# Tuning a helical minibinder against GDP-mannose pyrophosphatase

The surface this binder covers on bacterial GDP-mannose pyrophosphatase is built mostly from strands, with loops and bits of helix around them. It mixes nonpolar side chains with polar and charged ones, and the 81-residue minibinder lays two helices against it.

Target sequence: MATINHKRTLHHGRVFEFTVENVHLDNDVTIDLEIIRHPGASAVVPITEEGAVILIKQYRHAVANYIWEIPAGTFDGKEDPLACARRELIEETGFAARRWQRLGAVTPVPGYSDERIHLFMARDLTPAKQRLDHDEILQVHTIAFDQVMEMIFDGQIEDAKTIAGILLAMKRRDS

Starting binder: HDDDDDEDDDEDLEREQREMIQNAEANYEFMKSAIEQAPDSSGGGRKERQLRELDESYELNLRLIIRAFRAAREEAEEERQ

Predicted starting complex, target first:
């Protein structure tokens, strides 16, 4: 088990902190590691009555492109993961849901971040009011589940949490 | 004016449904234009398949919207009884 000798924050971002942490590893190495400390996030696989999936196509500056994603967002403070999932589904898609099931969680980039994304499936969709942040650029689409699977296997969907969420939902959608 | 409260709730749901449908139409037109303007390299038929898939997605989205608001209106009616 490694120990942190000291920690220095280089930048307090809107979402995460960028730190340098001097650590002593179990192999007796002491090294500075560049770490992104993240508050956590939730993502939702919303399933319609016909079994289709709500996906968003969102512009992501880090990759300079629109990518296909399941609805997702970072916690507000110490937000419960399910509360975050409920809120982000409404804000990004304009739908609420009455039935929720936890699918699991992923660590998208453990090599340099402690970010953890909690995954949920949502069914029994009802209308609500979409409320995008001013810096969010996205489109809401409803896509047949089999087509989403094809998009994953032919590379149109590259987002890791989306791939994980869809595959986990495929296993559990019959329950 | 009490009757107006019930009618205002129904009009709000109808307005919200129209707005969501209008947004779906705008997204459809944006995606259609993007597909039509993209380079159609090798093998022809990629754009045609993408347009058919977009049409299917649009119809699924419209059905989702219509069904969700129908259920919301039915729930509102039940609460009034």
């Amino acid at each position: 088990m490694a120990t942190i000798n000291h920690k220095r924050t280089l930048h307090h971002g809107r979402v995460f902190e960028f730190t340098v942490e001097n650590v002593h590893l179990d192999n007796d190495v002491t090294i500075d590691l560049e770490i992104i400390r993240h508050p956590g996030a939730s993502a939702v696989v919303p399933i319609t009555e016909e079994g289709a999936v709500i996906l968003i196509k969102q512009y992501r500056h880090a990759v300079a492109n629109y990518i296909w994603e399941i609805p997702a967002g970072t916690f507000d403070g110490k937000e419960d993961p399910l509360a975050c999932a409920r809120r982000e589904l409404i804000e990004e898609t304009g739908f609420a849901a009455r039935r929720w099931q936890r699918l699991g969680a992923v660590t998208p980039v453990p090599g340099y971040s402690d970010e953890r994304i909690h995954l949920f499936m949502a069914r029994d969709l009802t209308p609500a009011k979409q409320r995008l942040d001013h810096d969010e650029i996205l489109q809401v689409h409803t896509i047949a589940f089999d087509q989403v699977m094809e998009m994953i296997f032919d590379g149109q969907i590259e987002d890791a949490k989306t791939i994980a969420g869809i595959l986990l939902a495929m296993k559990r959608r019959d329950s | 004016h009490d009757d107006d409260d019930d009618e205002d709730d129904d009009e709000d749901l109808e307005r919200e449904q129209r707005e969501m449908i209008q947004n779906a139409e705008a997204n459809y037109e944006f995606m259609k234009s993007a597909i039509e303007q993209a380079p159609d390299s090798s093998g022809g038929g990629r754009k045609e398949r993408q347009l058919r898939e977009l049409d299917e997605s649009y119809e699924l989205n419209l059905r989702l919207i219509i069904r969700a608001f129908r259920a919301a209106r039915e729930e509102a009616e039940e609460e009034r009884q």

Every structure and binding effect here is a prediction from modelled interfaces, with nothing measured. Each step mutates the parent, meaning the best design so far, and is compared with it.

## Step 1: M31->S and F69->M

Together, M31->S in helix 1 and F69->M in helix 2 are predicted to be severely damaging, so the starting design stays the parent.

Binder M31 rests against target H141, whereas the much shorter serine only grazes H141 and Q139. Methionine at 69 still meets target P127, but without a flat ring to lay against the proline. Either loss could be responsible, and new contacts from binder A68 to target F95 and T126 do not compensate.

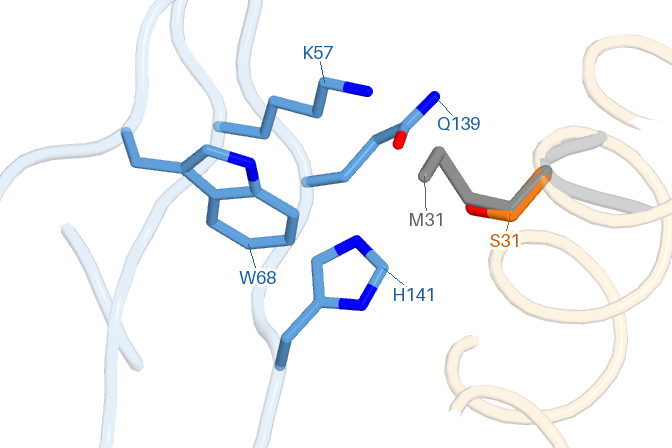
M31->S near target K57, W68, Q139 and H141, with the old side chain in gray, the new one in orange and target residues in blue. In every panel, a dashed line is a polar contact in that particular model; the text goes by what most predictions agree on, which may be fewer bonds.

## Step 2: F30->W and A68->V

With F30->W in helix 1 and A68->V in helix 2, predicted binding is improved. This design becomes the parent.

Tryptophan keeps the phenylalanine's contact with target Q139 and also reaches Y66. Alanine at 68 touches only target P127, while valine engages F95, L125 and T126 as well. Both mutations plausibly bury more nonpolar surface, though their shares cannot be separated. Nearby, binder L60 and L64 lose touch with target A52 and L125, respectively.

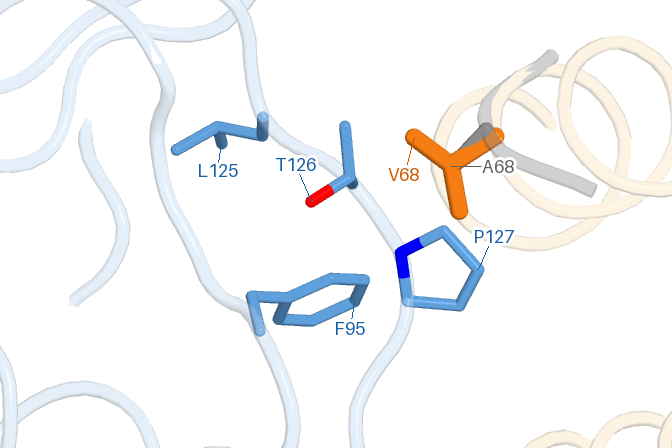
A68->V beside target F95, L125, T126 and P127.

## Step 3: R63->K and L64->V

Two helix 2 mutations, R63->K and L64->V, leave predicted binding essentially unchanged, and the parent is kept.

Binder R63 forms a salt bridge with target E50, which lysine scarcely reaches. Valine at 64 retains target T48 but trades the leucine's hydrophobic partners, I54 and F95, for E50. Binder L60 picks up target E50 and A52, which may offset these losses.

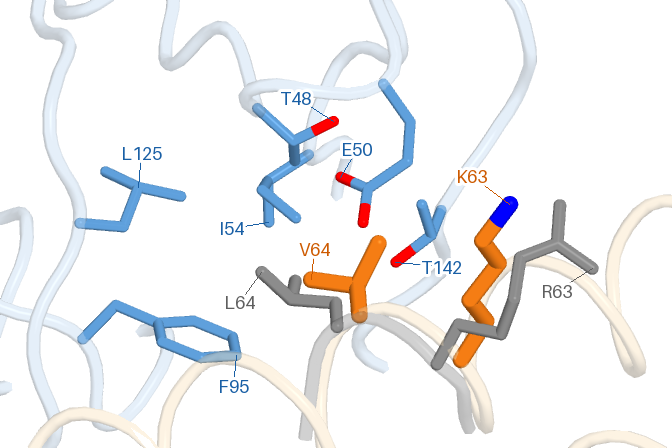
L64->V and R63->K with target T48, E50, I54 and F95.

## Step 4: N23->Q, M31->N, E56->R and N61->S

Combining N23->Q and M31->N in helix 1 with E56->R and N61->S in helix 2 is predicted to strengthen binding. All four pass into the new parent.

At 31, methionine's contacts with target K57 and H141 give way to hydrogen bonds from asparagine to K57 and Q139. Binder E56 has no lasting partner, but arginine forms a salt bridge with target D146. Serine at 61 keeps the asparagine's hydrogen bond to target T142 and adds one to its backbone.

Position 23 goes from brushing target Q130 to no regular contact, and binder W30 lets go of target Q139. Better polar pairing is the likely source of the gain, but no single mutation can claim it.

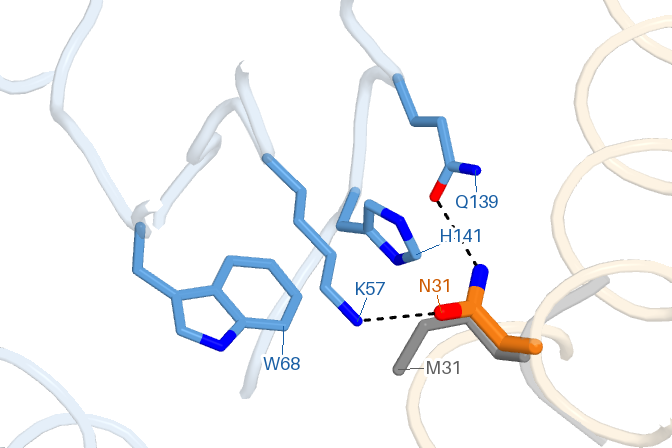
M31->N among target K57, W68, Q139 and H141.

## Step 5: E53->H and L64->V

E53->H and L64->V, both in helix 2, are predicted to be tolerated, with no gain to displace the parent.

Binder E53 lies against target Q147, close to the similarly negative E150. Histidine keeps the contact and removes that apparent repulsion. Valine at 64 again swaps target I54 and F95 for E50, while binder L60 gains target E50 and A52 and binder R63 loses its salt bridge. These effects may cancel, or each may be small.

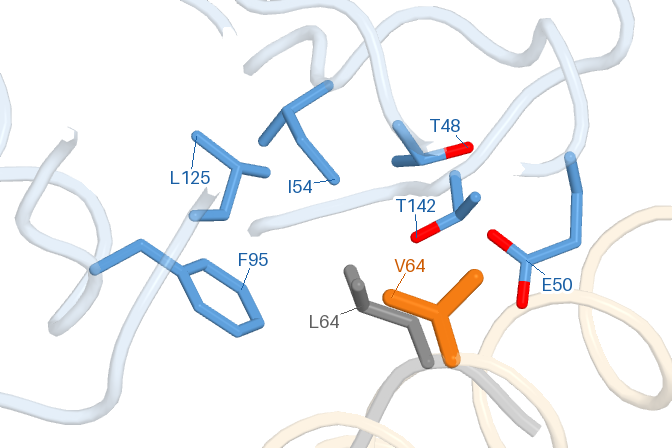
L64->V with target T48, E50, I54 and F95.

## Step 6: R63->K and L64->V

Applied to the current parent, R63->K and L64->V again make no real difference to predicted binding, and neither is adopted.

Lysine touches target E50 without the arginine's salt bridge, and valine withdraws from target I54 and F95. Binder L60 gains nothing this time, although binder V68 adds target T126. The bridge from 63 looks dispensable, perhaps because binder R67 also pairs with E50 in the parent.

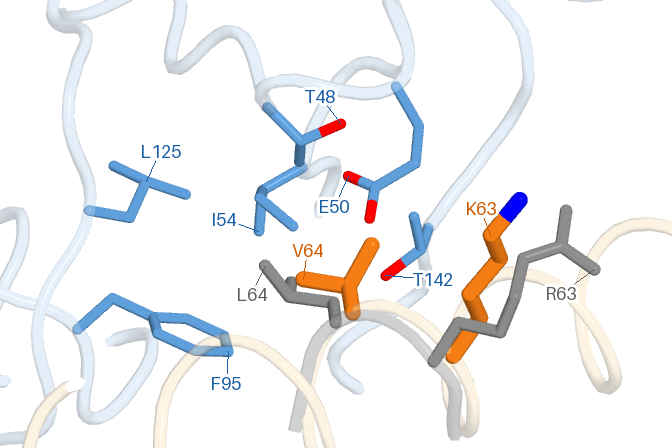
L64->V and R63->K facing target T48, E50, I54 and F95.

## Step 7: E16->W and L64->V

The design with E16->W in helix 1 and L64->V in helix 2 is expected to bind about as well as the parent, which stays.

Glutamate at 16 has no consistent partner, whereas tryptophan lies across target P127, A128 and K129. Binder L13 reaches P127 too. Valine makes its familiar trade, but binder S57 also loses its hydrogen bond to the target T142 backbone, and binder R63 its salt bridge. The extra contact area may simply balance what is given up.

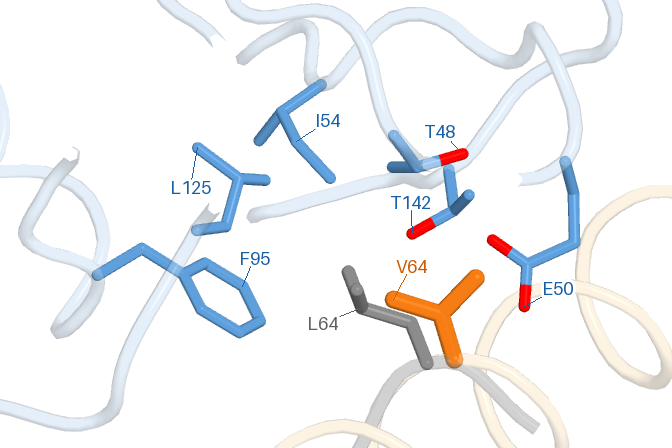
L64->V near target T48, E50, I54 and F95.

## Step 8: S61->V and L64->S

S61->V and L64->S in helix 2 are predicted to weaken binding, so both are dropped.

Valine at 61 touches target T142, I143 and A144, but has no hydroxyl to reproduce the serine's hydrogen bonds to T142. Serine at 64 hydrogen bonds to target T48 and E50 while abandoning I54 and F95. The binder shifts as well: its M20 leaves target G94, and its N27 exchanges target Q139 and V140 for H141.

Since valine at 64 loses the same hydrophobic partners without a predicted penalty, the cause more likely lies in making 64 small and polar, in the lost bonds at 61, or in both.

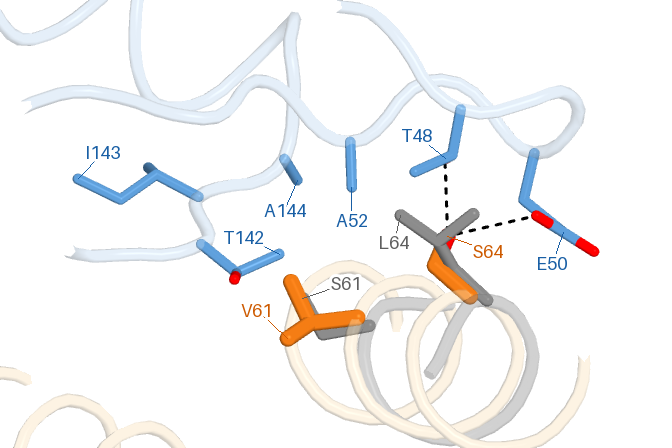
L64->S and S61->V near target T48, E50, T142 and A144, with the old binder laid onto the new pose.

## Step 9: D10->L and F69->Y

Predicted binding holds steady with D10->L in helix 1 and F69->Y in helix 2. The parent remains in place.

Neither residue at 10 engages the target. Tyrosine sits against target P127 as phenylalanine does, suggesting that a ring of similar size serves equally well. Binder M20 loses target G94 at no evident cost.

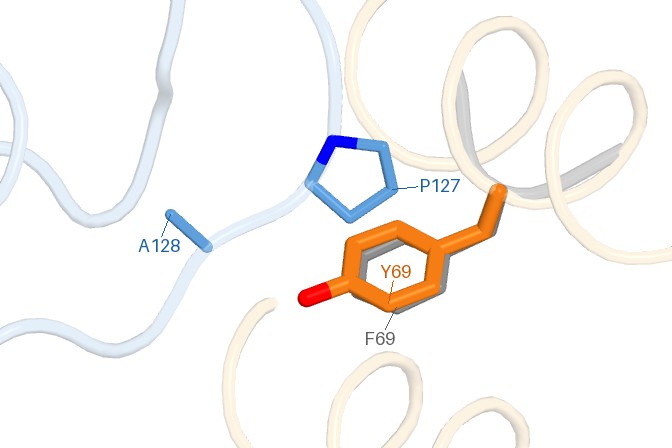
F69->Y next to target P127 and A128.

## Step 10: M20->H, R63->Y, V68->M and F69->W

With M20->H in helix 1 and R63->Y, V68->M and F69->W in helix 2, predicted binding is sharply reduced. The set is discarded.

Binder M20 nestles against target G94 and F95, but histidine only skims G94 and A128. Tyrosine at 63 touches target E50 without a salt bridge, and binder L64 loses target I54. Methionine at 68 keeps target F95, L125 and P127 and adds T126, while tryptophan at 69 still meets P127.

Losing the methionine's nonpolar fit at 20 may matter. Two bulkier neighbors could also crowd P127, though the contacts alone do not show this.

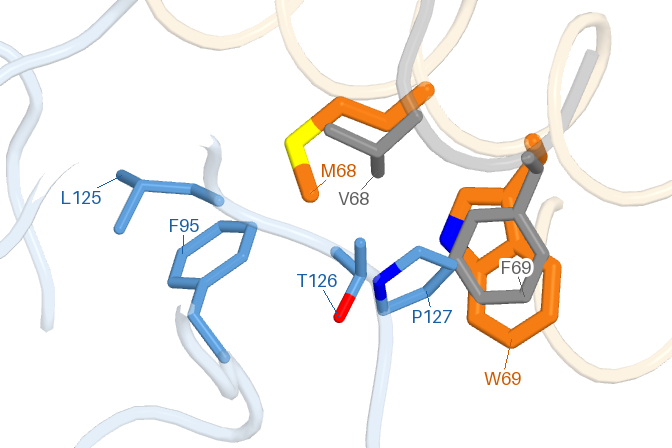
V68->M and F69->W with target F95, L125, T126 and P127.

## Step 11: E36->L and E53->H

E36->L in helix 1 and E53->H in helix 2 are expected neither to help nor to hurt, and the parent stands.

Position 36 stays clear of the target either way, making this a fairly clean test of 53. Histidine preserves the contact with target Q147 and removes the negative charge near E150, so that repulsion appears to cost little.

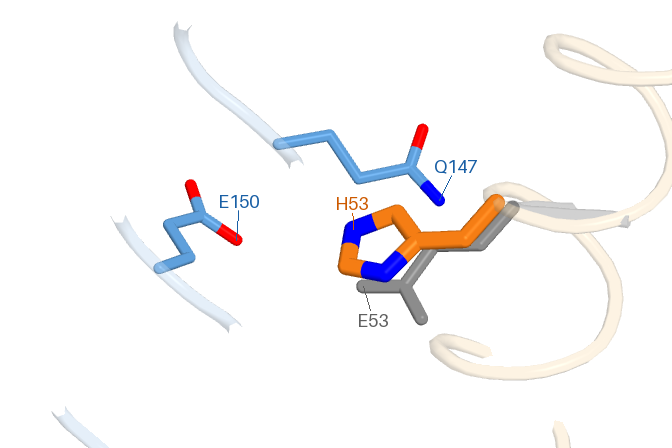
E53->H beside target Q147 and E150.

## Step 12: E53->Q and R56->W

The helix 2 pair E53->Q and R56->W is predicted to be tolerated but no better, so the parent is retained.

Glutamine at 53 also keeps target Q147 while shedding the charge. Tryptophan at 56 gives up the arginine's salt bridge to target D146 and only brushes A144 and Q147. That bridge therefore seems optional, which cautions against crediting it with the gain in step 4.

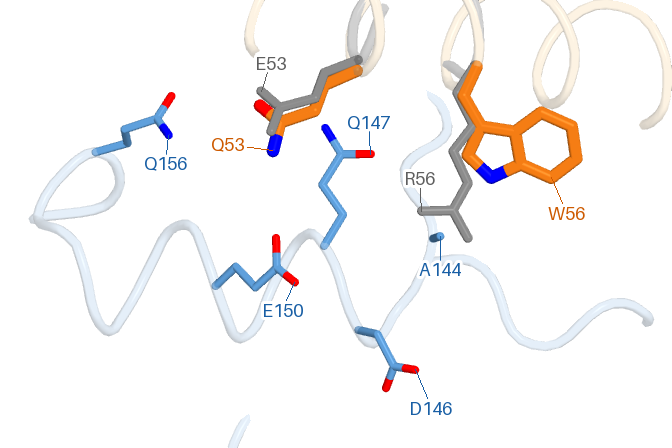
E53->Q and R56->W near target A144, D146, Q147 and E150.

## Step 13: N31->M and F69->V

The design carrying N31->M in helix 1 and F69->V in helix 2 is predicted to bind more weakly and is set aside.

Restoring methionine replaces hydrogen bonds to target K57 and Q139 with packing against target K57, W68 and H141. Valine at 69 falls short of target P127. Binder M20 moves from target G94 to P127, and binder W30 regains target Q139. Both the lost hydrogen bonds and the missing ring are plausible causes.

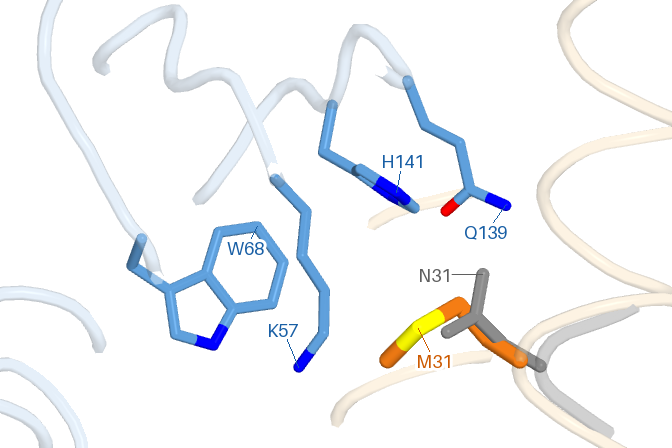
N31->M among target K57, W68, Q139 and H141.

## Step 14: F69->Q and E75->R

F69->Q and E75->R in helix 2 are expected to hurt binding, so the parent continues unaltered.

Glutamine makes only glancing contact with target P127, which phenylalanine covers. Binder E75 forms a salt bridge with target R98, and arginine turns that attraction into a meeting of two positive charges. Either mutation could explain the decline.

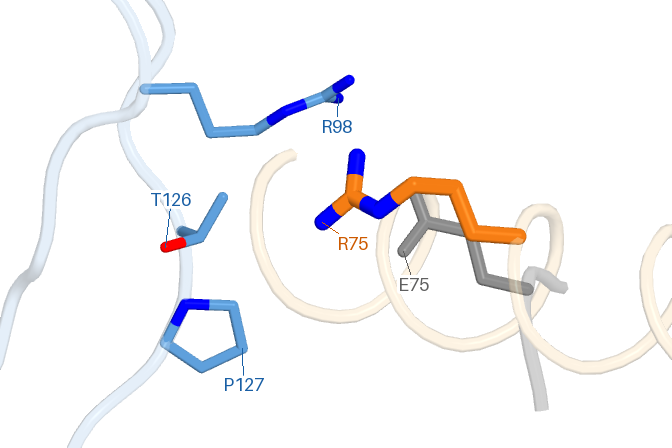
E75->R with target R98, T126 and P127.

## Step 15: M20->Q, E53->Q, R56->F and S57->N

Predicted binding is reduced by M20->Q in helix 1 together with E53->Q, R56->F and S57->N in helix 2. None is kept.

Glutamine at 20 hydrogen bonds to the target backbone at G94 and A128, in place of methionine's packing against G94 and F95. Asparagine at 57 gives up the serine's bond to the target T142 backbone, instead touching I143 and bonding to Q147. Glutamine at 53 retains target Q147, while phenylalanine at 56 loses the D146 bridge and hardly reaches A144.

Similar mutations at 53 and 56 are tolerated in step 12, so suspicion falls mainly on 20 and 57.

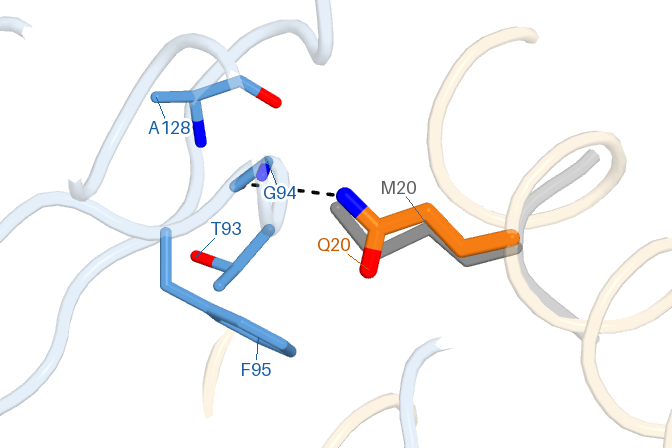
M20->Q near target T93, G94, F95 and A128.

## Step 16: D5->E and I21->L

With D5->E and I21->L in helix 1, predicted binding is effectively unchanged, and the parent is kept. Both swaps are conservative, and neither position makes lasting contact with the target before or after.

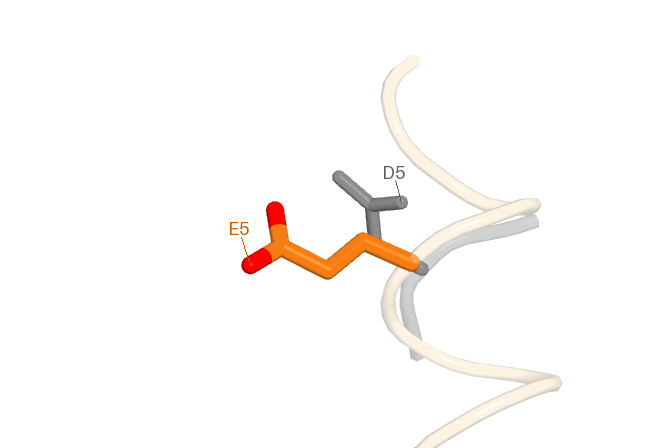
D5->E, with no target residue close enough to be drawn.

## What this target wants from a binder

The best design is the one from step 4, carrying N23->Q, F30->W, M31->N, E56->R, N61->S and A68->V. It has a confidently modelled interface and is predicted to bind much more tightly than the starting design.

Final binder: HDDDDDEDDDEDLEREQREMIQQAEANYEWNKSAIEQAPDSSGGGRKERQLRELDRSYELSLRLIIRVFRAAREEAEEERQ

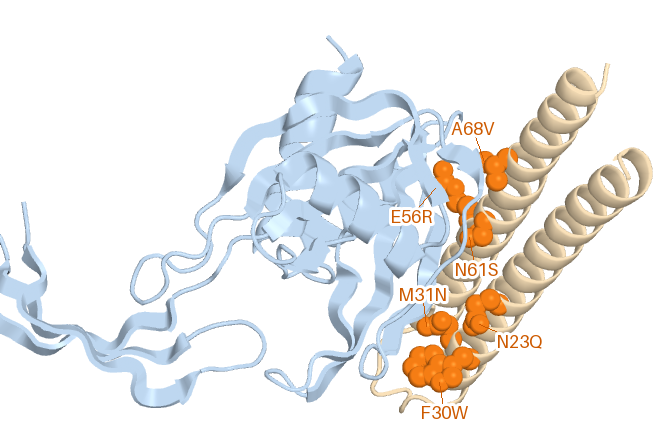
The final complex, with the target in pale blue, the binder in pale orange and side chains that differ from the start as orange spheres.

The predictions favor nonpolar cover over target F95, L125 and P127: methionine at binder position 20, leucine or valine at 64, valine at 68, and phenylalanine or tyrosine at 69. Tryptophan at 30 extends the interface to target Y66.

They also favor compact hydrogen-bonding side chains for the target's polar groups. Asparagines at binder positions 27 and 31 serve the target V140 backbone, K57 and Q139, while serines at 57 and 61 bond to target T142. Among the charged positions, glutamate at 75 suits target R98, and arginine at 67 pairs with target E49 and E50, though 67 is never varied. The charges at binder positions 53, 56 and 63 appear more negotiable.

Because mutations come in groups, the warnings are inferences. The predictions argue against polar replacements at 20, serine at 31 or 64, valine at 61, nonaromatic residues at 69, enlarging 68 and 69 together, and a positive charge facing target R98.